Researcher: The binder covers a mostly helical surface on a nucleoid-associated protein from a Thermotogota bacterium, where hydrophobic side chains lie among charged and polar ones.

The target is MAKKIKGFGGKSWGGGSGKGSSQINLQMAKVQQMLLEFEEKRQALEESFAERTVEVSVGGGVLKLTATLTYELKDIEVMDEDLAEDWETFKDLLIAGVNQVMQEVTRSREEAYEQLQSEISPNLPGIM

The starting minibinder is NGMPFKSEEERKASIEAFEELHSLLIEKGQTELAEKVKERFEKYNDPLAYELFKKMLKVIKSN

The predicted pose of the binder on its target:
Amino acid sequence: MAKKIKGFGGKSWGGGSGKGSSQINLQMAKVQQMLLEFEEKRQALEESFAERTVEVSVGGGVLKLTATLTYELKDIEVMDEDLAEDWETFKDLLIAGVNQVMQEVTRSREEAYEQLQSEISPNLPGIM
Amino acid sequence: NGMPFKSEEERKASIEAFEELHSLLIEKGQTELAEKVKERFEKYNDPLAYELFKKMLKVIKSN
């Protein structure tokens, strides 16, 4: 009975709380831990993207492009020297290759985020 | 930045989950944590953040 009156005593949450205060503190500690773990995992994943690459081939393998998961072209490799004699074909393949490798970057990033999302599933042991 | 929502319904559900979570945290006097959750939502409203909000709501609503 007296606990309710202390609850009406203005802004002093910490002064009057009993059983409910312990439950709230435990819940908030869990929520805060979930946020910190999420931020750490996401940041670590996103920082890893600069070191991870994807590669595509176009023109039946005559041109290979490599990009980081941060959308940076890292290498372009010409596998058929005859390509240099056909400027218009080379330009077309280069455009196609850049578009394809950047799409593959997007797909690979999405796969990585999906993997992290599965780790956050409501069934994760640490949060059950 | 992250990954796209699979549907407009999912995107709206994420906004609603954030709004409920933010309101509950404020109601419980957790203004600093509510602000951090808001910063997360503003930076990344995506399926990954949505899963986090749902789990946080489950914890807050449990006895």
């Amino acid at each position: 009975m007296a606990k309710k009156i202390k609850g009406f005593g203005g802004k002093s949450w910490g002064g009057g709380s009993g059983k409910g205060s312990s439950q709230i503190n435990l819940q908030m500690a869990k929520v805060q831990q979930m946020l910190l773990e999420f931020e750490e995992k996401r940041q670590a994943l996103e920082e890893s993207f600069a070191e991870r690459t994807v590669e595509v081939s176009v023109g039946g393998g005559v041109l290979k492009l490599t990009a980081t998961l941060t959308y940076e072209l890292k290498d372009i490799e010409v596998m058929d020297e005859d390509l240099a004699e056909d400027w218009e074909t080379f330009k077309d393949l280069l455009i196609a290759g850049v578009n394809q490798v950047m799409q593959e970057v997007t797909r690979s990033r999405e796969e990585a985020y999906e993997q992290l999302q599965s780790e956050i599933s409501p069934n994760l042991p640490g949060i059950m | 930045n992250g990954m796209p929502f699979k549907s407009e319904e999912e995107r709206k559900a994420s906004i609603e989950a954030f709004e409920e979570l933010h309101s509950l945290l404020i109601e419980k006097g957790q203004t600093e944590l509510a602000e951090k959750v808001k910063e997360r939502f503003e930076k990344y409203n995506d399926p990954l953040a949505y899963e986090l909000f749902k789990k946080m709501l489950k914890v807050i609503k449990s006895n």

Modeller: Every structure and binding outcome here is computed, and none is measured. Each step is compared with the working design, the best so far.

Researcher: Binder Ser62, late in helix 3, hydrogen-bonds through its backbone to target Gln27. Does Ser62Pro raise binding?

Modeller: It doesn't; predicted binding is flat, so the working design stays. Proline makes no steady contact, which suggests that bond is dispensable.

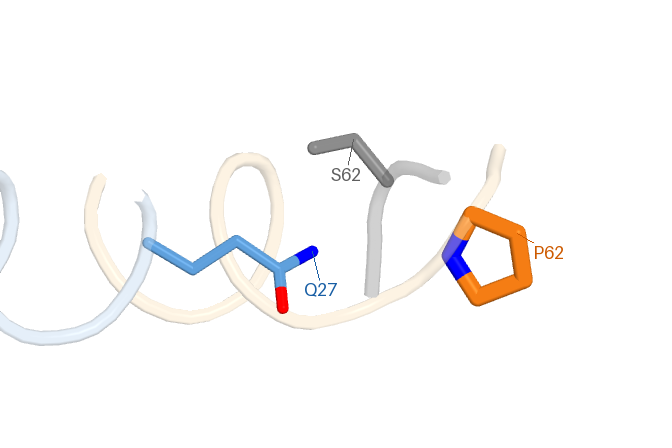
Ser62Pro near target Gln27, with the old side chain gray, the new one orange and target residues blue. In every panel, a dashed line is a polar contact in that particular model; only those that persist from model to model count as bonds in the text.

Researcher: Lys55, in helix 3, touches target Ile120, Ser121 and Ile127, hydrogen-bonding to the backbone of the first two. What does Lys55Glu do?

Modeller: It enhances predicted binding and is carried forward. Glutamate packs against Ile120 and Ser121, and both it and binder Glu51 hydrogen-bond to Ser121. Shedding the long, positive lysine may matter more than those bonds.

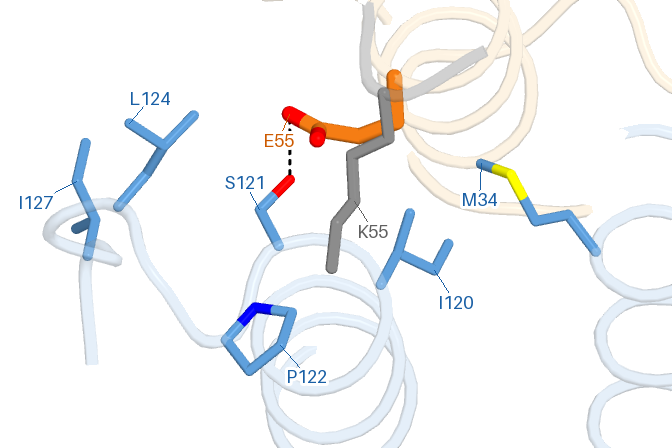
Lys55Glu beside target Ile120, Ser121 and Ile127.

Researcher: Ala49 grazes target Phe38 and Arg42, Ser62 bonds to Gln27, and terminal Asn63 brushes Gln23 and Gln27. Would binding suffer with Ala49Phe/Ser62Arg/Asn63Thr?

Modeller: No, it is expected to hold steady, and the set is left behind. Phe49 meets target Phe38, Arg62 keeps the backbone bond, and Thr63 has no lasting partner. Binder Leu48 loses Arg42 and Gln117, perhaps offsetting any gain.

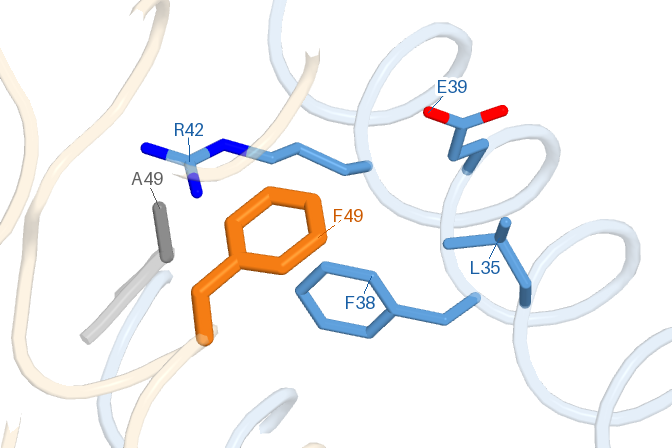
Ala49Phe near target Phe38 and Arg42.

Researcher: Leu48, early in helix 3, rests against target Phe38, Arg42, Leu116, Gln117 and Ile120. Is Leu48Val a stronger or weaker binder?

Modeller: Stronger, by prediction, and it joins the working design. Valine trades Arg42 and Ile120 for Tyr113, while the backbone of binder Pro47 gains a hydrogen bond to Gln117. A compact hydrophobic side chain probably lets the helix settle better.

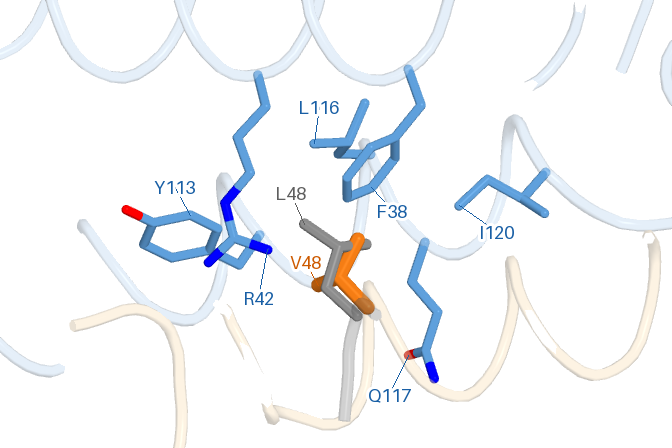
Leu48Val among target Phe38, Tyr113, Leu116 and Gln117.

Researcher: Asp46, in the loop before helix 3, forms a salt bridge with target Arg42. Does Asp46Tyr make the association less stable?

Modeller: Yes, far less stable in the prediction, and it is rejected. The variant has no reliable placement on the target, so its contacts are unknown. Losing the charge pair and adding a bulky ring are both plausible causes.

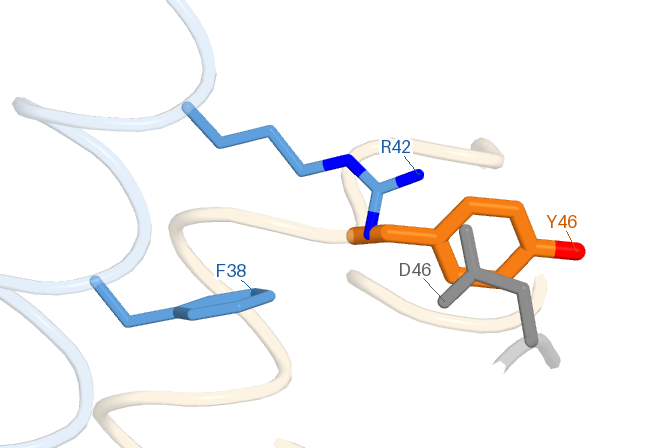
Asp46Tyr laid onto the earlier design's pose, near target Phe38 and Arg42.

Researcher: Val48 now touches target Phe38, Tyr113, Leu116 and Gln117. Does Val48Asp raise binding?

Modeller: It doesn't; it lowers predicted binding, so valine stays. Aspartate keeps those neighbours and adds a salt bridge to Arg42 and a hydrogen bond to Gln117's backbone, while binder Pro47 loses its bond. Partly burying a charge probably costs more than the new bonds repay.

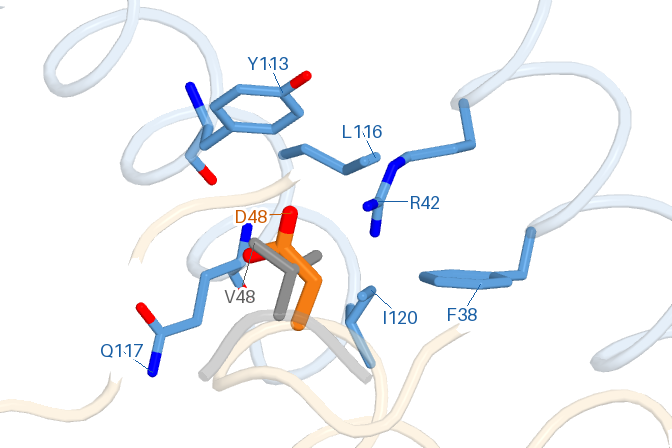
Val48Asp with target Phe38, Arg42, Tyr113 and Gln117.

Researcher: Loop residue Gln30 touches target Met28, Lys36 in helix 2 grazes Gln32 and Leu35, and Asp46 pairs with Arg42. What follows from Gln30Tyr/Lys36Ile/Asp46Asn?

Modeller: Reduced predicted binding, so none is kept. Tyr30 retains Met28 and hydrogen-bonds to Asn25, and Ile36 packs against Leu35, but neutral Asn46 has no steady partner. The missing salt bridge is a suspect, though the three mutations can't be separated.

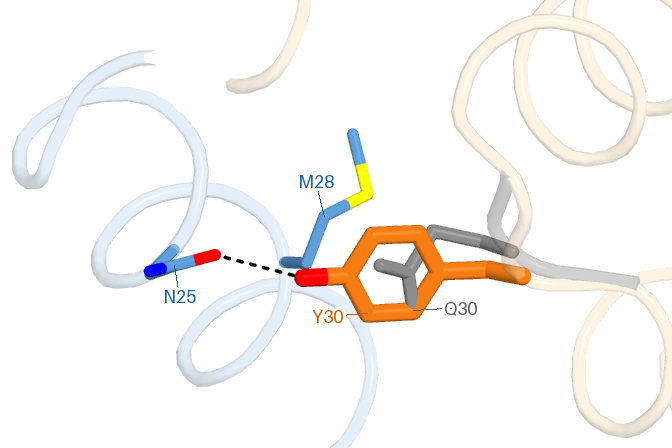
Gln30Tyr beside target Asn25 and Met28.

Researcher: Leu33, in helix 2, lies against target Val31 and Gln32. Would binding suffer with Leu33Ile?

Modeller: No, it holds steady in the model, and leucine remains. Isoleucine only skims the target. Binder Lys36 picks up target Leu35 as binder Met56 loses it, so the shifts may cancel.

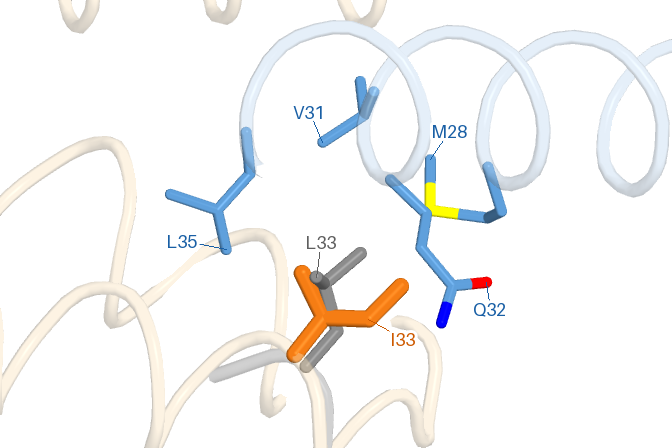
Leu33Ile near target Met28, Val31 and Gln32.

Researcher: Back at Ser62, with its backbone bond to target Gln27, is Ser62Ala stronger or weaker?

Modeller: Neither; predicted binding is comparable, and serine stays. Alanine keeps the bond, which needs no particular side chain.

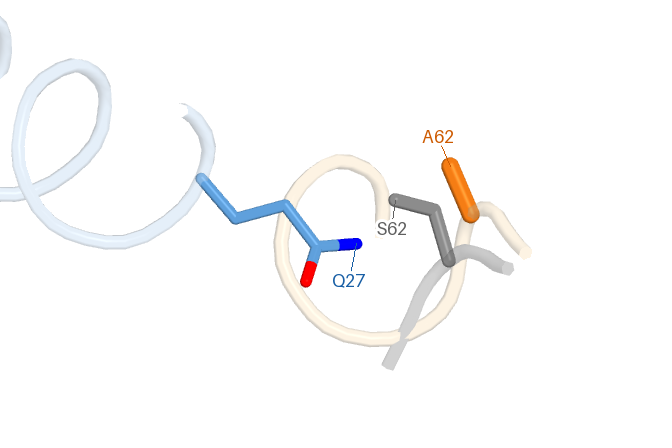
Ser62Ala beside target Gln27.

Researcher: In helix 3, Val48 sits among target Phe38, Tyr113, Leu116 and Gln117, Glu51 touches Gln117 and Ile120, and Leu52 touches Met34 and Phe38. Does Val48Lys/Glu51Gly/Leu52Met destabilise the association?

Modeller: Yes, the predicted loss is large, and the set is dropped. Lys48 leaves Phe38 and Leu116, lying against Tyr113, Glu114 and Gln117. Gly51 hardly reaches the target, and Met52 keeps only Phe38. Thinner hydrophobic packing and a helix loosened by glycine could both contribute.

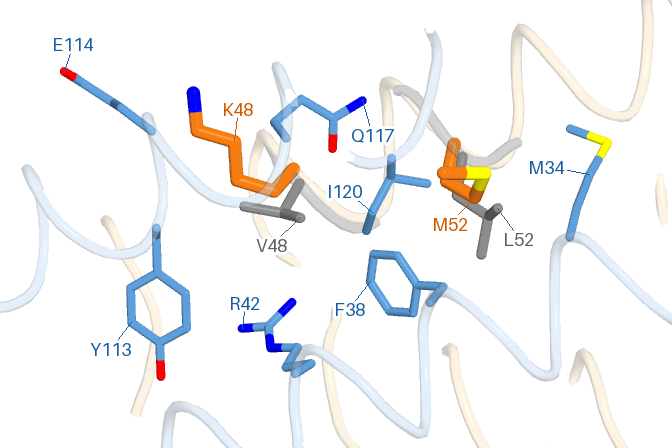
Val48Lys and Leu52Met near target Met34, Phe38, Tyr113 and Gln117.

Researcher: Met3, in the N-terminal loop, touches target Glu110, Tyr113 and Glu114. Arg40, in helix 2, touches Leu35 and salt-bridges Glu39, and Ile60, in helix 3, meets Met28 and Val31. Does Met3Leu/Arg40Tyr/Ile60Val raise binding?

Modeller: It does in the prediction, and all three enter the working design. Leu3 keeps the same partners, Tyr40 lies against Leu35 and Glu39 without the salt bridge, and Val60 retains only Met28. These contacts don't explain the gain, and no single mutation can take credit.

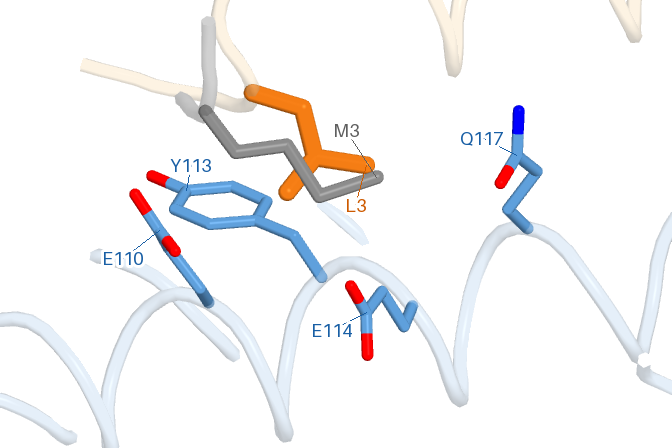
Met3Leu against target Glu110, Tyr113 and Glu114.

Researcher: The backbone of Gly2 hydrogen-bonds to target Tyr113. What is the consequence of Gly2Phe?

Modeller: Reduced predicted binding, so glycine stays. Phenylalanine loses the bond and only brushes target Arg42, although binder Asn1 now bonds to Tyr113. The loop may need glycine's small size or flexibility.

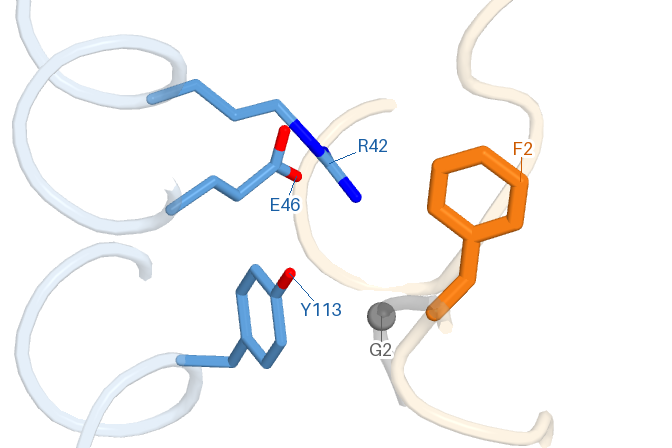
Gly2Phe near target Arg42, Glu46 and Tyr113.

Researcher: Would binding suffer if that same Tyr113-bonded glycine changed by Gly2Trp?

Modeller: Yes, it is predicted to suffer, and the mutation is discarded. Tryptophan also loses the bond and merely grazes target Arg42 and Tyr113. Neither ring seems to find a pocket.

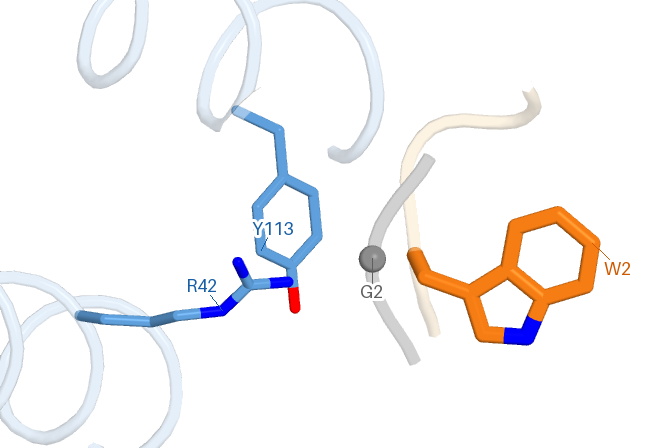
Gly2Trp near target Arg42 and Tyr113.

Researcher: Leu3 touches target Glu110, Tyr113 and Glu114, Asp46 pairs with Arg42, and Glu51 touches Gln117 and Ile120 and hydrogen-bonds to Ser121. Is Leu3Ala/Asp46Asn/Glu51Gln stronger or weaker?

Modeller: Much weaker, as modelled, so it isn't kept. Ala3 loses Tyr113, Asn46 loses the salt bridge, and Gln51 loses Ser121. Every variant lacking Asp46 fares worse, which suggests its charge matters, but Asp46Asn never appears alone.

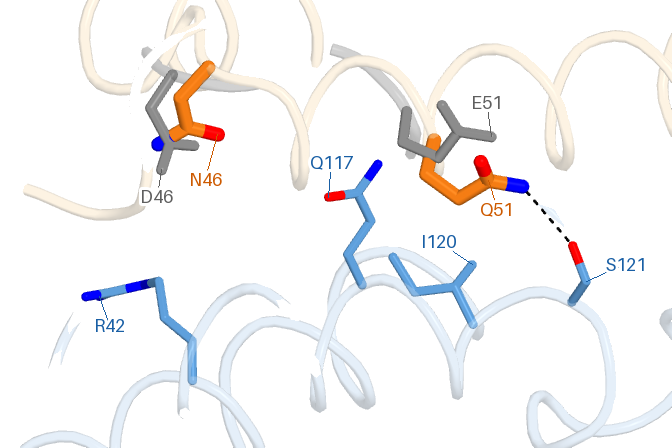
Glu51Gln and Asp46Asn with target Arg42, Gln117, Ile120 and Ser121.

Researcher: Glu55 packs against target Ile120 and Ser121, hydrogen-bonding to the latter. Does Glu55Ala make the association less stable?

Modeller: No, predicted stability is about the same, and glutamate stays. Alanine gives up those contacts and touches target Leu124. The earlier gain here therefore probably owes more to removing lysine than to adding an acid.

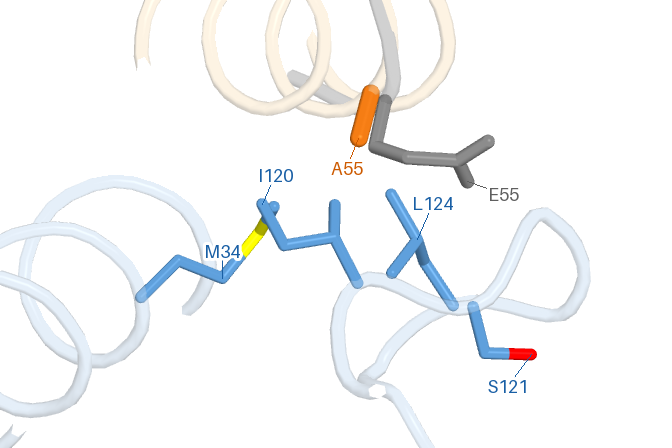
Glu55Ala near target Ile120, Ser121 and Leu124.

Researcher: Val48 currently contacts target Tyr113, Leu116 and Gln117. Does the reversal Val48Leu raise binding?

Modeller: It doesn't; it lowers predicted binding, and valine is retained. Leucine adds target Phe38 and Arg42, but binder Leu52 loses Ile120. The extra bulk may disturb neighbouring packing, so touching more needn't mean fitting better.

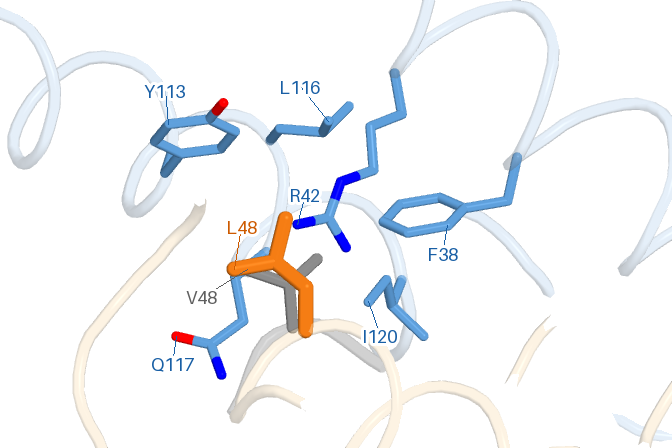
Val48Leu among target Phe38, Arg42, Tyr113 and Ile120.

Researcher: Lys28, in binder helix 1, touches target Met28. What does Lys28Arg do?

Modeller: Predicted binding is unaltered, so lysine stays. Arginine instead touches target Ile24 and hydrogen-bonds to Gln27, apparently an even exchange.

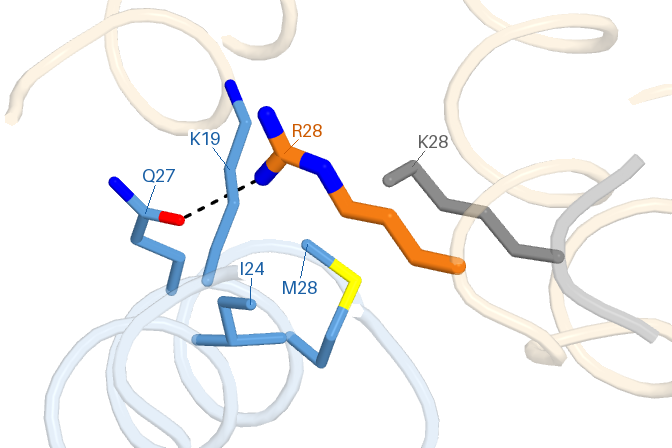
Lys28Arg near target Ile24, Gln27 and Met28.

Researcher: Loop residue Pro4 brushes target Glu110, Leu52 touches Met34, Phe38 and Ile120, and Glu55 touches Ile120 and bonds to Ser121. Would binding suffer with Pro4Val/Leu52Phe/Glu55Gln?

Modeller: Yes, it is expected to, and the set is rejected. Val4 has no steady contact, Phe52 trades Ile120 for Leu35, and Gln55 only skims the surface. The larger ring may shift helix 3, though its effect isn't isolated.

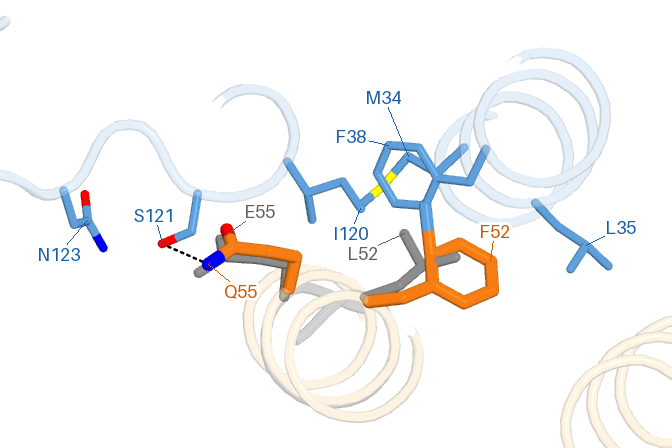
Leu52Phe and Glu55Gln near target Met34, Leu35, Phe38, Ile120 and Ser121.

Researcher: Which design comes out best overall?

Modeller: The one carrying Met3Leu/Arg40Tyr/Leu48Val/Lys55Glu/Ile60Val, which is predicted to bind far better than the start, with a confidently modelled interface.

Its sequence is NGLPFKSEEERKASIEAFEELHSLLIEKGQTELAEKVKEYFEKYNDPVAYELFKEMLKVVKSN

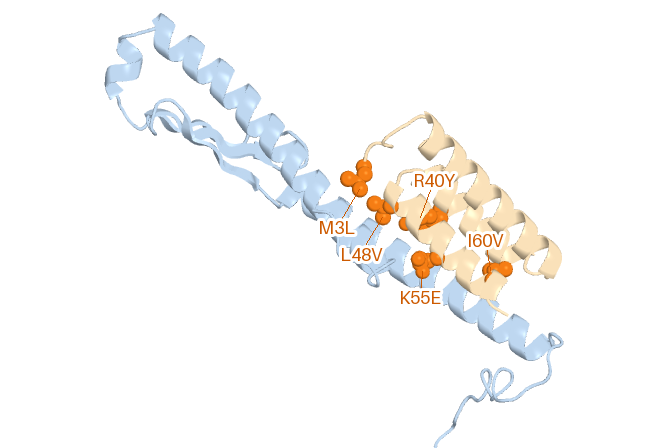
The final complex, with the target pale blue, the binder pale orange and side chains that differ from the start as orange spheres.

Researcher: What does this target want from a binder?

Modeller: The predictions favor a helix 3 that lays moderately sized hydrophobic side chains on the target: Val48 against Tyr113 and Leu116, Leu52 against Met34, Phe38 and Ile120, and Met56 and Val59 around Val31. They also favor Asp46 opposite target Arg42, Gly2 bonded to Tyr113, and glutamate or alanine at binder position 55. Glu51, Leu3, Tyr40 and Val60 belong to the best design, but their individual worth is unresolved. Position 62 is tolerant, and 28 and 33 accept conservative swaps. The predictions argue against charge or extra bulk at 48, aromatic rings at 2 and 46, and lysine at 55.